How does an antibody grip a surface that is crowded with charge in one place and offers little more than methyl groups and bare backbone in the next? Polar groups give up water when they are buried and need well-placed partners in return, while small nonpolar groups provide little area to hold. This is the problem posed by a site on 6-carboxy-5,6,7,8-tetrahydropterin synthase from an unclassified Gemmatimonadota bacterium. All structures and outcomes here come from computation, not experiment.

The target sequence: MGYLTRVVEFTATHRFPDQPEFAGATKDHSHRYRCLVTIKGAFDPARRGVMSLKAFDALLEREIVARFDGRHINEDIAAFAAGSWLATGEALAVYVWDRIVAAGLPQGVALHGVRIEESPHLYSEYYGER

The starting antibody Fv: VH: QVQLQQSGPELVRPGASVKMSCKASGYTFTDYLMHWVKQRPGQALEWIGMINTENDIATLNQKFRGKATLNVDKSSNTAYMQLSSLTSEDSAVYYCARQDTPTAYWGQGTTLTVSS VL: DIQMTQSPASLSASVGETVTITCRASENIDNRLTWYQQKQGKSPQLLVYNAYKLAEGVPSRFSGSGSGTQFSLKINSLQPEDFGGYFCQHSYSNLSTFGGGTKLEVK

In silico complex, binder last:
Amino acid sequence: MGYLTRVVEFTATHRFPDQPEFAGATKDHSHRYRCLVTIKGAFDPARRGVMSLKAFDALLEREIVARFDGRHINEDIAAFAAGSWLATGEALAVYVWDRIVAAGLPQGVALHGVRIEESPHLYSEYYGER
Amino acid sequence: QVQLQQSGPELVRPGASVKMSCKASGYTFTDYLMHWVKQRPGQALEWIGMINTENDIATLNQKFRGKATLNVDKSSNTAYMQLSSLTSEDSAVYYCARQDTPTAYWGQGTTLTVSS
Amino acid sequence: DIQMTQSPASLSASVGETVTITCRASENIDNRLTWYQQKQGKSPQLLVYNAYKLAEGVPSRFSGSGSGTQFSLKINSLQPEDFGGYFCQHSYSNLSTFGGGTKLEVK
Repeated sequence: MGYLTRVVEFTATHRFPDQPEFAGATKDHSHRYRCLVTIKGAFDPARRGVMSLKAFDALLEREIVARFDGRHINEDIAAFAAGSWLATGEALAVYVWDRIVAAGLPQGVALHGVRIEESPHLYSEYYGER
Repeated sequence: QVQLQQSGPELVRPGASVKMSCKASGYTFTDYLMHWVKQRPGQALEWIGMINTENDIATLNQKFRGKATLNVDKSSNTAYMQLSSLTSEDSAVYYCARQDTPTAYWGQGTTLTVSS
Repeated sequence: DIQMTQSPASLSASVGETVTITCRASENIDNRLTWYQQKQGKSPQLLVYNAYKLAEGVPSRFSGSGSGTQFSLKINSLQPEDFGGYFCQHSYSNLSTFGGGTKLEVK
């Protein structure tokens, strides 16, 4: 059983509701997000890794970077728009997990975890438990 | 490959209601907001409102509150707009649009004629 | 609601000229301003988003500028296919409004 992690980055804008627990974050602000996606599966040291890196990069570009980069999460993305999820790091991690699962991984490959880093000192993780 | 196919032209009498559709294909319907836009002949575009296709919550231009109702059917990837209490001022082409960047997709328009 | 004032409403120009169309928002909308081109009888087509970014396939003779409340679309060296309608649109705080439009006609 091997574990393979790929990191992608994107810049996006978000805000939180105007409520006391979100003071200081209720206006639009941007982050350079790092998204770490870990997959697991069998591999053959003589023949192949867990998944083609080219295929893995293409999946993450399509499902994560193209979705978020240059966008306002609360205005542009239905899952986070009015009446939907808060654009927290935890919610972003769940959203990314759900997109990768829906897009599908090769037979014998499973999603292990998604980590969203908003800053050098703050990250959120999701491992598929609901 | 993204396509928004709108329902055909409508000819109706004043006071009636009409419901028009916008069927989406080539993408995941619930990922994007759906907008509705009115344009009278030779006039500017007017934003009617938008609907969040994930949670069914609509946001309307105040001018169209009580006039327009927006809905979606996720199982058929179709957005709907109903216009009520029709008058001649409602005669226009109506567009649905997915207005994401860096691309935008517009339906072909539905022509509504309100004639006494 | 945010009002969008677009000017001029009508503009005559010759092929090869440079023209500028403006939009003013009644409130700050940051860079949430979009420009469309609309040929008669057709659906609008995206030109510029986020005030200054060209949409895919749009010629570089088009440019957008501005932020806050004042925005411009500039068309350098007009081509025959550039004549038609132009509209701005804001999208901010889950609301949207179009400008009144500009008809660009050949002189």

Numbering runs sequentially along each chain, without an antibody numbering scheme. Binder residues are marked heavy or light, and all others belong to the target.

At the start, heavy CDR-H1 meets the helical residues Arg67 and Arg99, and CDR-H2 lies along the loop from Ala78 to Ser84. CDR-H3 reaches Arg71, while the light chain faces Glu75 and Asp76. Each trial makes a replacement in the working design, the best so far, and is judged against it.

Trial 1 is heavy N55H, in CDR-H2, and it is predicted to lower affinity sharply. Heavy Asn55 hydrogen-bonds to Ser84 and to the backbone of Ala82 and Gly83. With histidine, no reliable binding arrangement emerges. The ring is also polar, but it probably cannot put its donors and acceptors where the compact amide does. Asparagine stays.

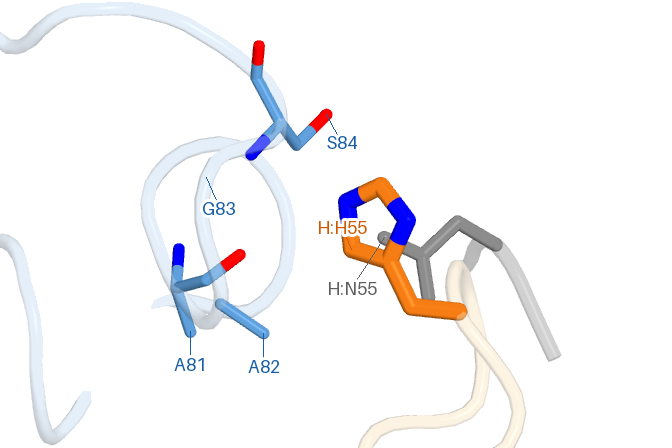
Heavy N55H beside Ala82, Gly83 and Ser84, with the old side chain gray, the new one orange and target residues blue. Dashes in these pictures mark polar contacts in a single prediction; only those that persist from model to model count as bonds in the text.

For trial 2, light R32S in CDR-L1, the predicted binding outlook is strongly negative. Light Arg32 forms a salt bridge with Asp76, which a short, neutral serine cannot reproduce. The variant yields no trustworthy complex, so we cannot tell whether that bridge is the cause. Arginine is retained.

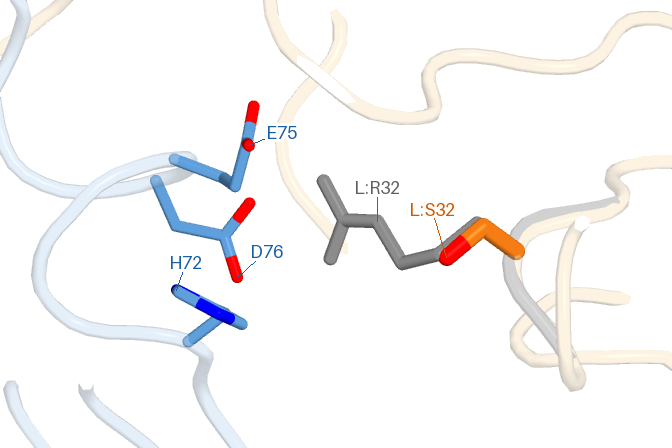
Light R32S laid onto the earlier design's pose, near His72, Glu75 and Asp76.

Think of trial 3, heavy N55Y, as a large downgrade to predicted binding. The amide that bonds to the Ala82–Ser84 stretch gives way to a bulky ring with a distant hydroxyl, and the placement of the antibody becomes uncertain. As with histidine, a ring seems ill suited to this close approach to backbone. The replacement is dropped.

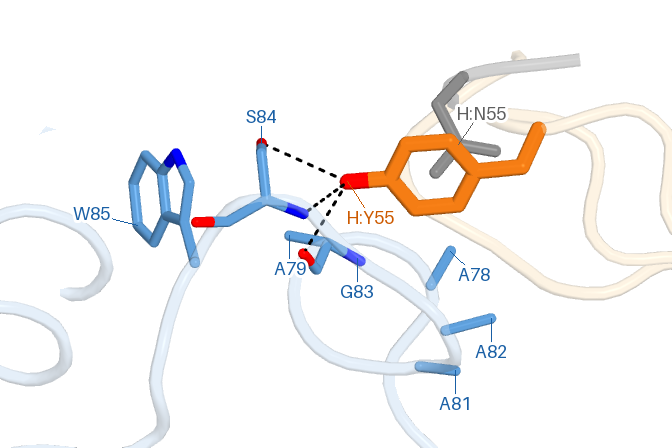
Heavy N55Y with the target loop, including Ala82, Gly83, Ser84 and Trp85.

With light R32L, trial 4, the complex is predicted to be much looser than with the working design. Leucine keeps some of arginine's hydrocarbon bulk but offers Asp76 no polar partner. Again there is no dependable model from which to read new contacts, and the starting sequence remains the working design.

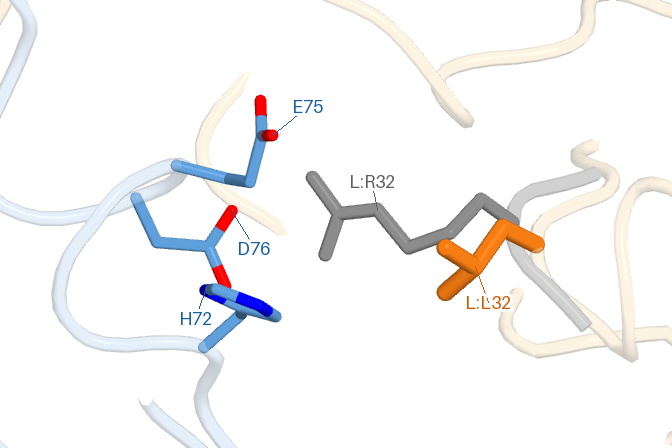
Light R32L superimposed on the earlier design's pose, with His72, Glu75 and Asp76.

Trial 5, heavy E54L in CDR-H2, is predicted to enhance affinity. Glutamate only grazes Ala78, whereas leucine rests against both Ala78 and Ala79. Alanine methyl groups cannot compensate a carboxylate for lost water, so a hydrocarbon is plausibly the better match. Heavy Thr101 also gains a hydrogen bond to the Gly70 backbone. Heavy Leu54 joins the working design.

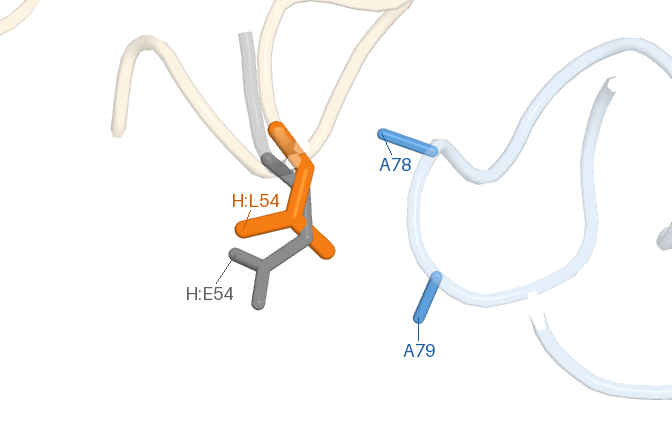
Heavy E54L next to Ala78 and Ala79.

In trial 6, heavy N52S in CDR-H2, the computed outlook for binding is negative. Heavy Asn52 both hydrogen-bonds to the Ala78 backbone and packs against that residue. Serine preserves the bond but loses the packing, and heavy Asn55 loses its bond to Ala82. The larger asparagine may help seat this whole loop, and it is kept.

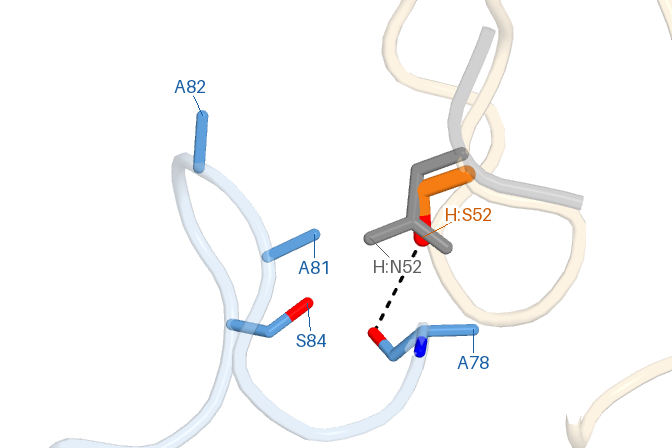
Heavy N52S with Ala78, Ala81, Ala82 and Ser84.

Think of trial 7, light R32D, as a large predicted downgrade to binding. In the current working design, light Arg32 lies against His72 and Glu75. Aspartate would bring negative charge toward an already acidic patch, and repulsion is a reasonable guess, although the variant gives no credible complex to inspect. It is set aside.

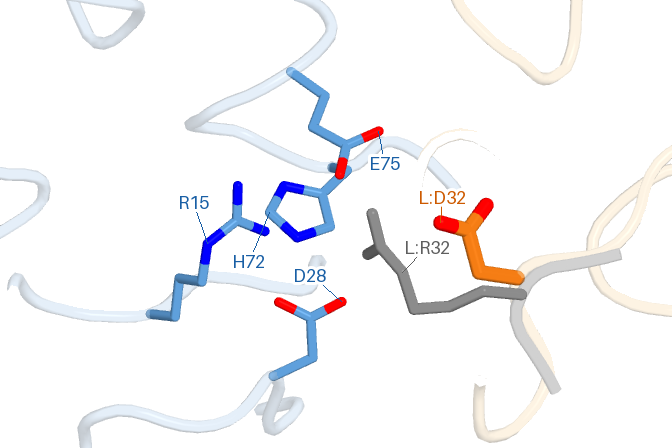
Light R32D laid onto the earlier design's pose, among Arg15, Asp28, His72 and Glu75.

The complex bearing heavy N55G, trial 8, is expected to be looser than with the working design. Glycine gives up the hydrogen bonds to Ala82 and Ser84 and only brushes the loop. The antibody shifts: heavy Tyr32, Leu33 and Ile57 find new contacts, but heavy Asp31 loses its hold on Arg67, Ala78 and Arg99. Avoiding bulk is apparently not enough at heavy 55, so the amide stays.

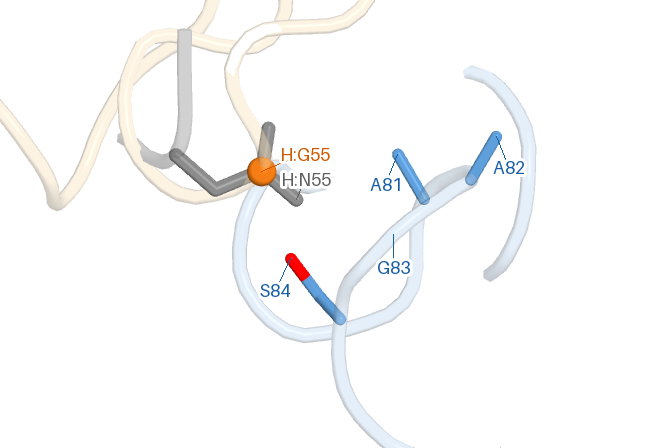
Heavy N55G alongside Ala81, Ala82, Gly83 and Ser84.

Trial 9, heavy L54Q, is predicted to lower affinity. Glutamine touches Ala78 and Ala79 just as leucine does, so the contacts alone do not explain the loss. The likely difference is the cost of holding a polar tip against methyl groups, which also fits the earlier comparison with glutamate. Leucine remains.

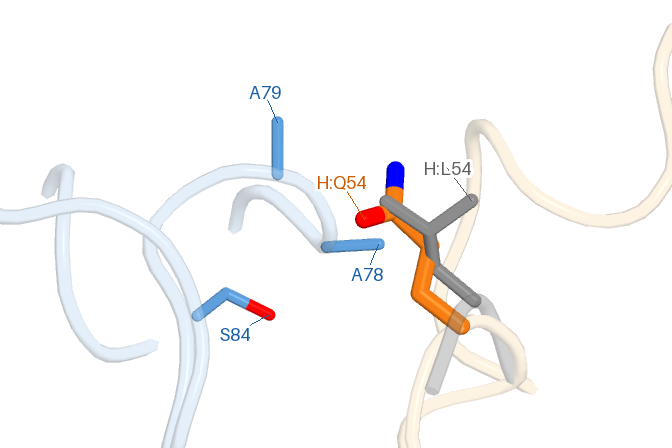
Heavy L54Q with Ala78, Ala79 and Ser84.

For light R32T, trial 10, the predicted binding outlook is roughly neutral. Threonine loses the packing against His72 and Glu75 and scarcely reaches Asp28. Meanwhile light Tyr92 settles against Arg15 and the heavy Thr101 backbone bonds to Asp76, perhaps in compensation. Arginine is therefore not indispensable in this design. The contacts do not reveal why threonine is tolerated when serine and leucine were not, though those were tried before heavy E54L. With no clear gain, arginine stays.

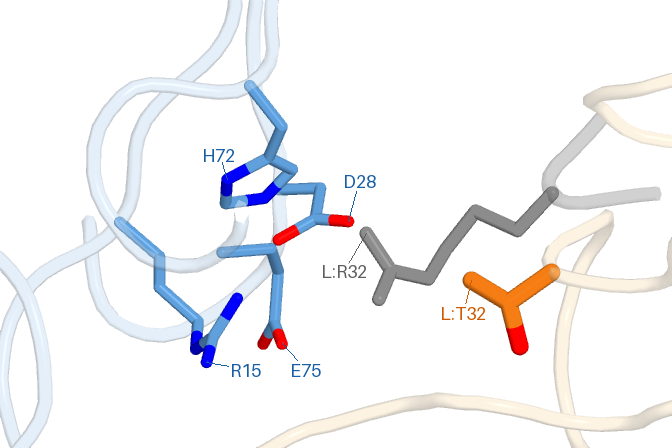
Light R32T near Arg15, Asp28, His72 and Glu75.

Think of trial 11, heavy N52V, as a downgrade to modelled binding. Valine packs against Ala81 but loses both the hydrogen bond and the packing at Ala78. The antibody shifts much as it did with heavy N55G, again costing heavy Asp31 its contacts. Together with serine, this suggests that heavy 52 needs both polarity and sufficient size. The working design is unchanged.

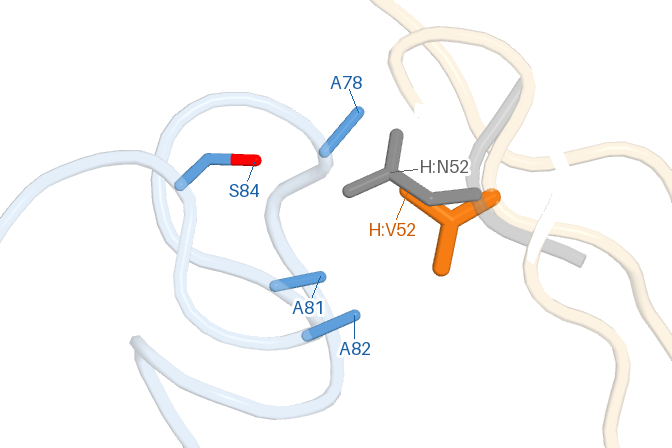
Heavy N52V with Ala78, Ala81, Ala82 and Ser84.

With heavy P102R in CDR-H3, trial 12, the complex is predicted to be much tighter than with the working design. Proline simply rests on Arg71. Arginine lies along Gly70 and Arg71 and reaches Asp69, forming a salt bridge and a hydrogen bond to its backbone. That pairing probably outweighs the nearby positive charge of Arg71. The neighbors adjust too: heavy Thr101 trades its bonds to Gly70 and Arg71 for one to Asp76, and heavy Asp100 now sits near the like charge of Asp76. Heavy Arg102 is carried forward with Leu54.

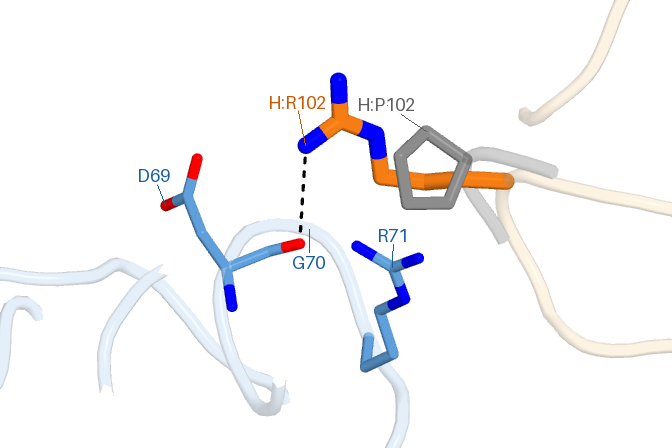
Heavy P102R beside Asp69, Gly70 and Arg71.

Trial 13, heavy D100Y in CDR-H3, is predicted to lower affinity greatly. Aspartate forms a salt bridge with Arg71 while lying against Asp76. Tyrosine removes that like-charge pairing, hydrogen-bonds to Arg67 and packs against Arg67, Arg71 and Asp76, and the light chain gains contacts as well. These gains do not account for the outcome. The lost salt bridge may matter more than all of them, so a busier interface need not be a better one. Aspartate is kept.

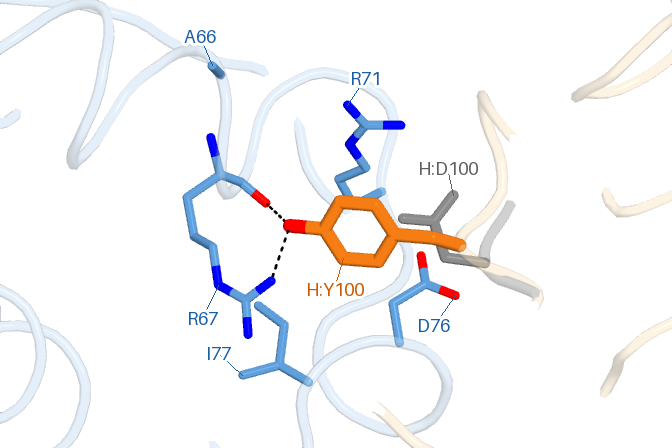
Heavy D100Y among Arg67, Arg71, Asp76 and Ile77.

For trial 14, heavy N55Q, the predicted outlook for binding is negative. Glutamine carries the same amide one methylene farther out. It still bonds to Gly83 and Ser84, but both it and heavy Asn52 lose the Ala82 backbone, and the CDR-H1 contacts with Arg67 rearrange. Reach seems to matter as much as the functional group, and asparagine stays.

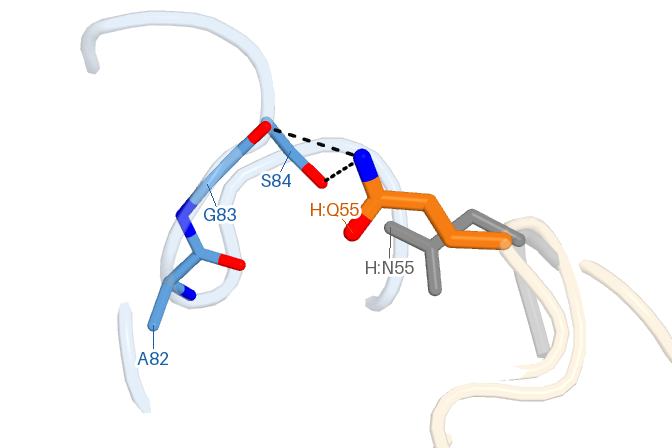
Heavy N55Q next to Ala82, Gly83 and Ser84.

Think of trial 15, heavy Y32V in CDR-H1, as a predicted downgrade to binding. Tyrosine packs against Arg67, whereas valine makes only glancing contact with Asp76 and Ala78. Heavy Asp31 loses its backbone bond to Arg67 and switches its salt bridge from Arg99 to Arg67, while heavy Asn52 lets go of Ala82. An aromatic ring is a good surface for an arginine, and this one may also steady its neighbors. It is retained.

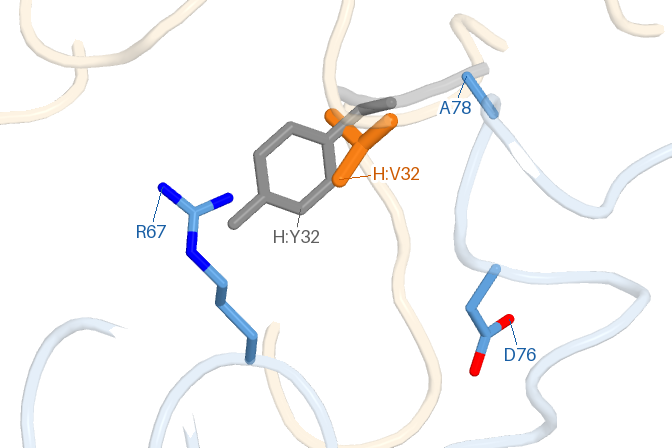
Heavy Y32V with Arg67, Asp76 and Ala78.

The complex bearing heavy D31Y in CDR-H1, trial 16, is expected to be looser than with the working design. Tyrosine keeps the backbone bond to Ala78 and packs against Arg67 and Arg99, but the Arg99 salt bridge becomes a neutral hydrogen bond. The backbone bond to Arg67 disappears, as does the packing of heavy Tyr32 there. A carboxylate appears to suit this basic patch better, and the replacement is dropped.

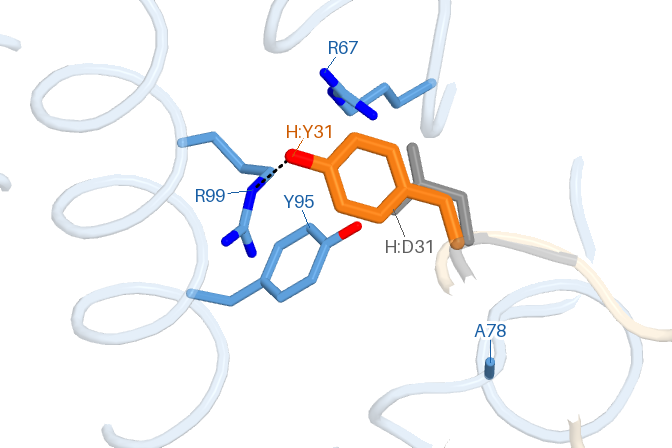
Heavy D31Y among Arg67, Ala78, Tyr95 and Arg99.

The best design overall carries heavy E54L and heavy P102R. It is predicted to bind far better than the start, and its interface is modelled with confidence.

Its sequence: VH: QVQLQQSGPELVRPGASVKMSCKASGYTFTDYLMHWVKQRPGQALEWIGMINTLNDIATLNQKFRGKATLNVDKSSNTAYMQLSSLTSEDSAVYYCARQDTRTAYWGQGTTLTVSS VL: DIQMTQSPASLSASVGETVTITCRASENIDNRLTWYQQKQGKSPQLLVYNAYKLAEGVPSRFSGSGSGTQFSLKINSLQPEDFGGYFCQHSYSNLSTFGGGTKLEVK

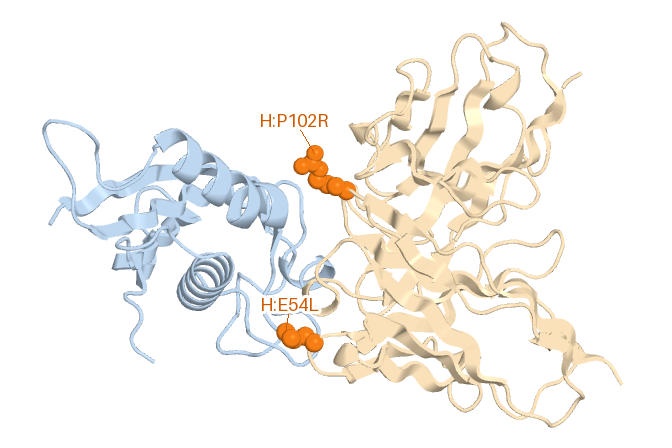
The whole final complex, with the target pale blue, the binder pale orange and the side chains that differ from the start as orange spheres.

What, then, does this target want? Along the Ala78–Ser84 loop, the predictions favor asparagines at heavy 52 and 55 for hydrogen bonding, and a nonpolar leucine at heavy 54 against the alanines. On the charged surface they favor complementary partners: heavy Arg102 for Asp69, heavy Asp100 for Arg71 and heavy Asp31 for Arg99, with the ring of heavy Tyr32 against Arg67. Heavy Leu33 and Thr101 and light Tyr92 and Ser93 also contact the target, but their importance is untested.

The predictions argue against rings, glycine or a longer amide at heavy 55, serine or valine at heavy 52, and a polar tip at heavy 54. They also disfavor shrinking heavy Tyr32 to valine or exchanging either salt-bridging aspartate for tyrosine. Light 32 calls for caution: its arginine makes no notable contact in the final model and threonine is about equal where tried, yet serine, leucine and aspartate each bring a large predicted loss.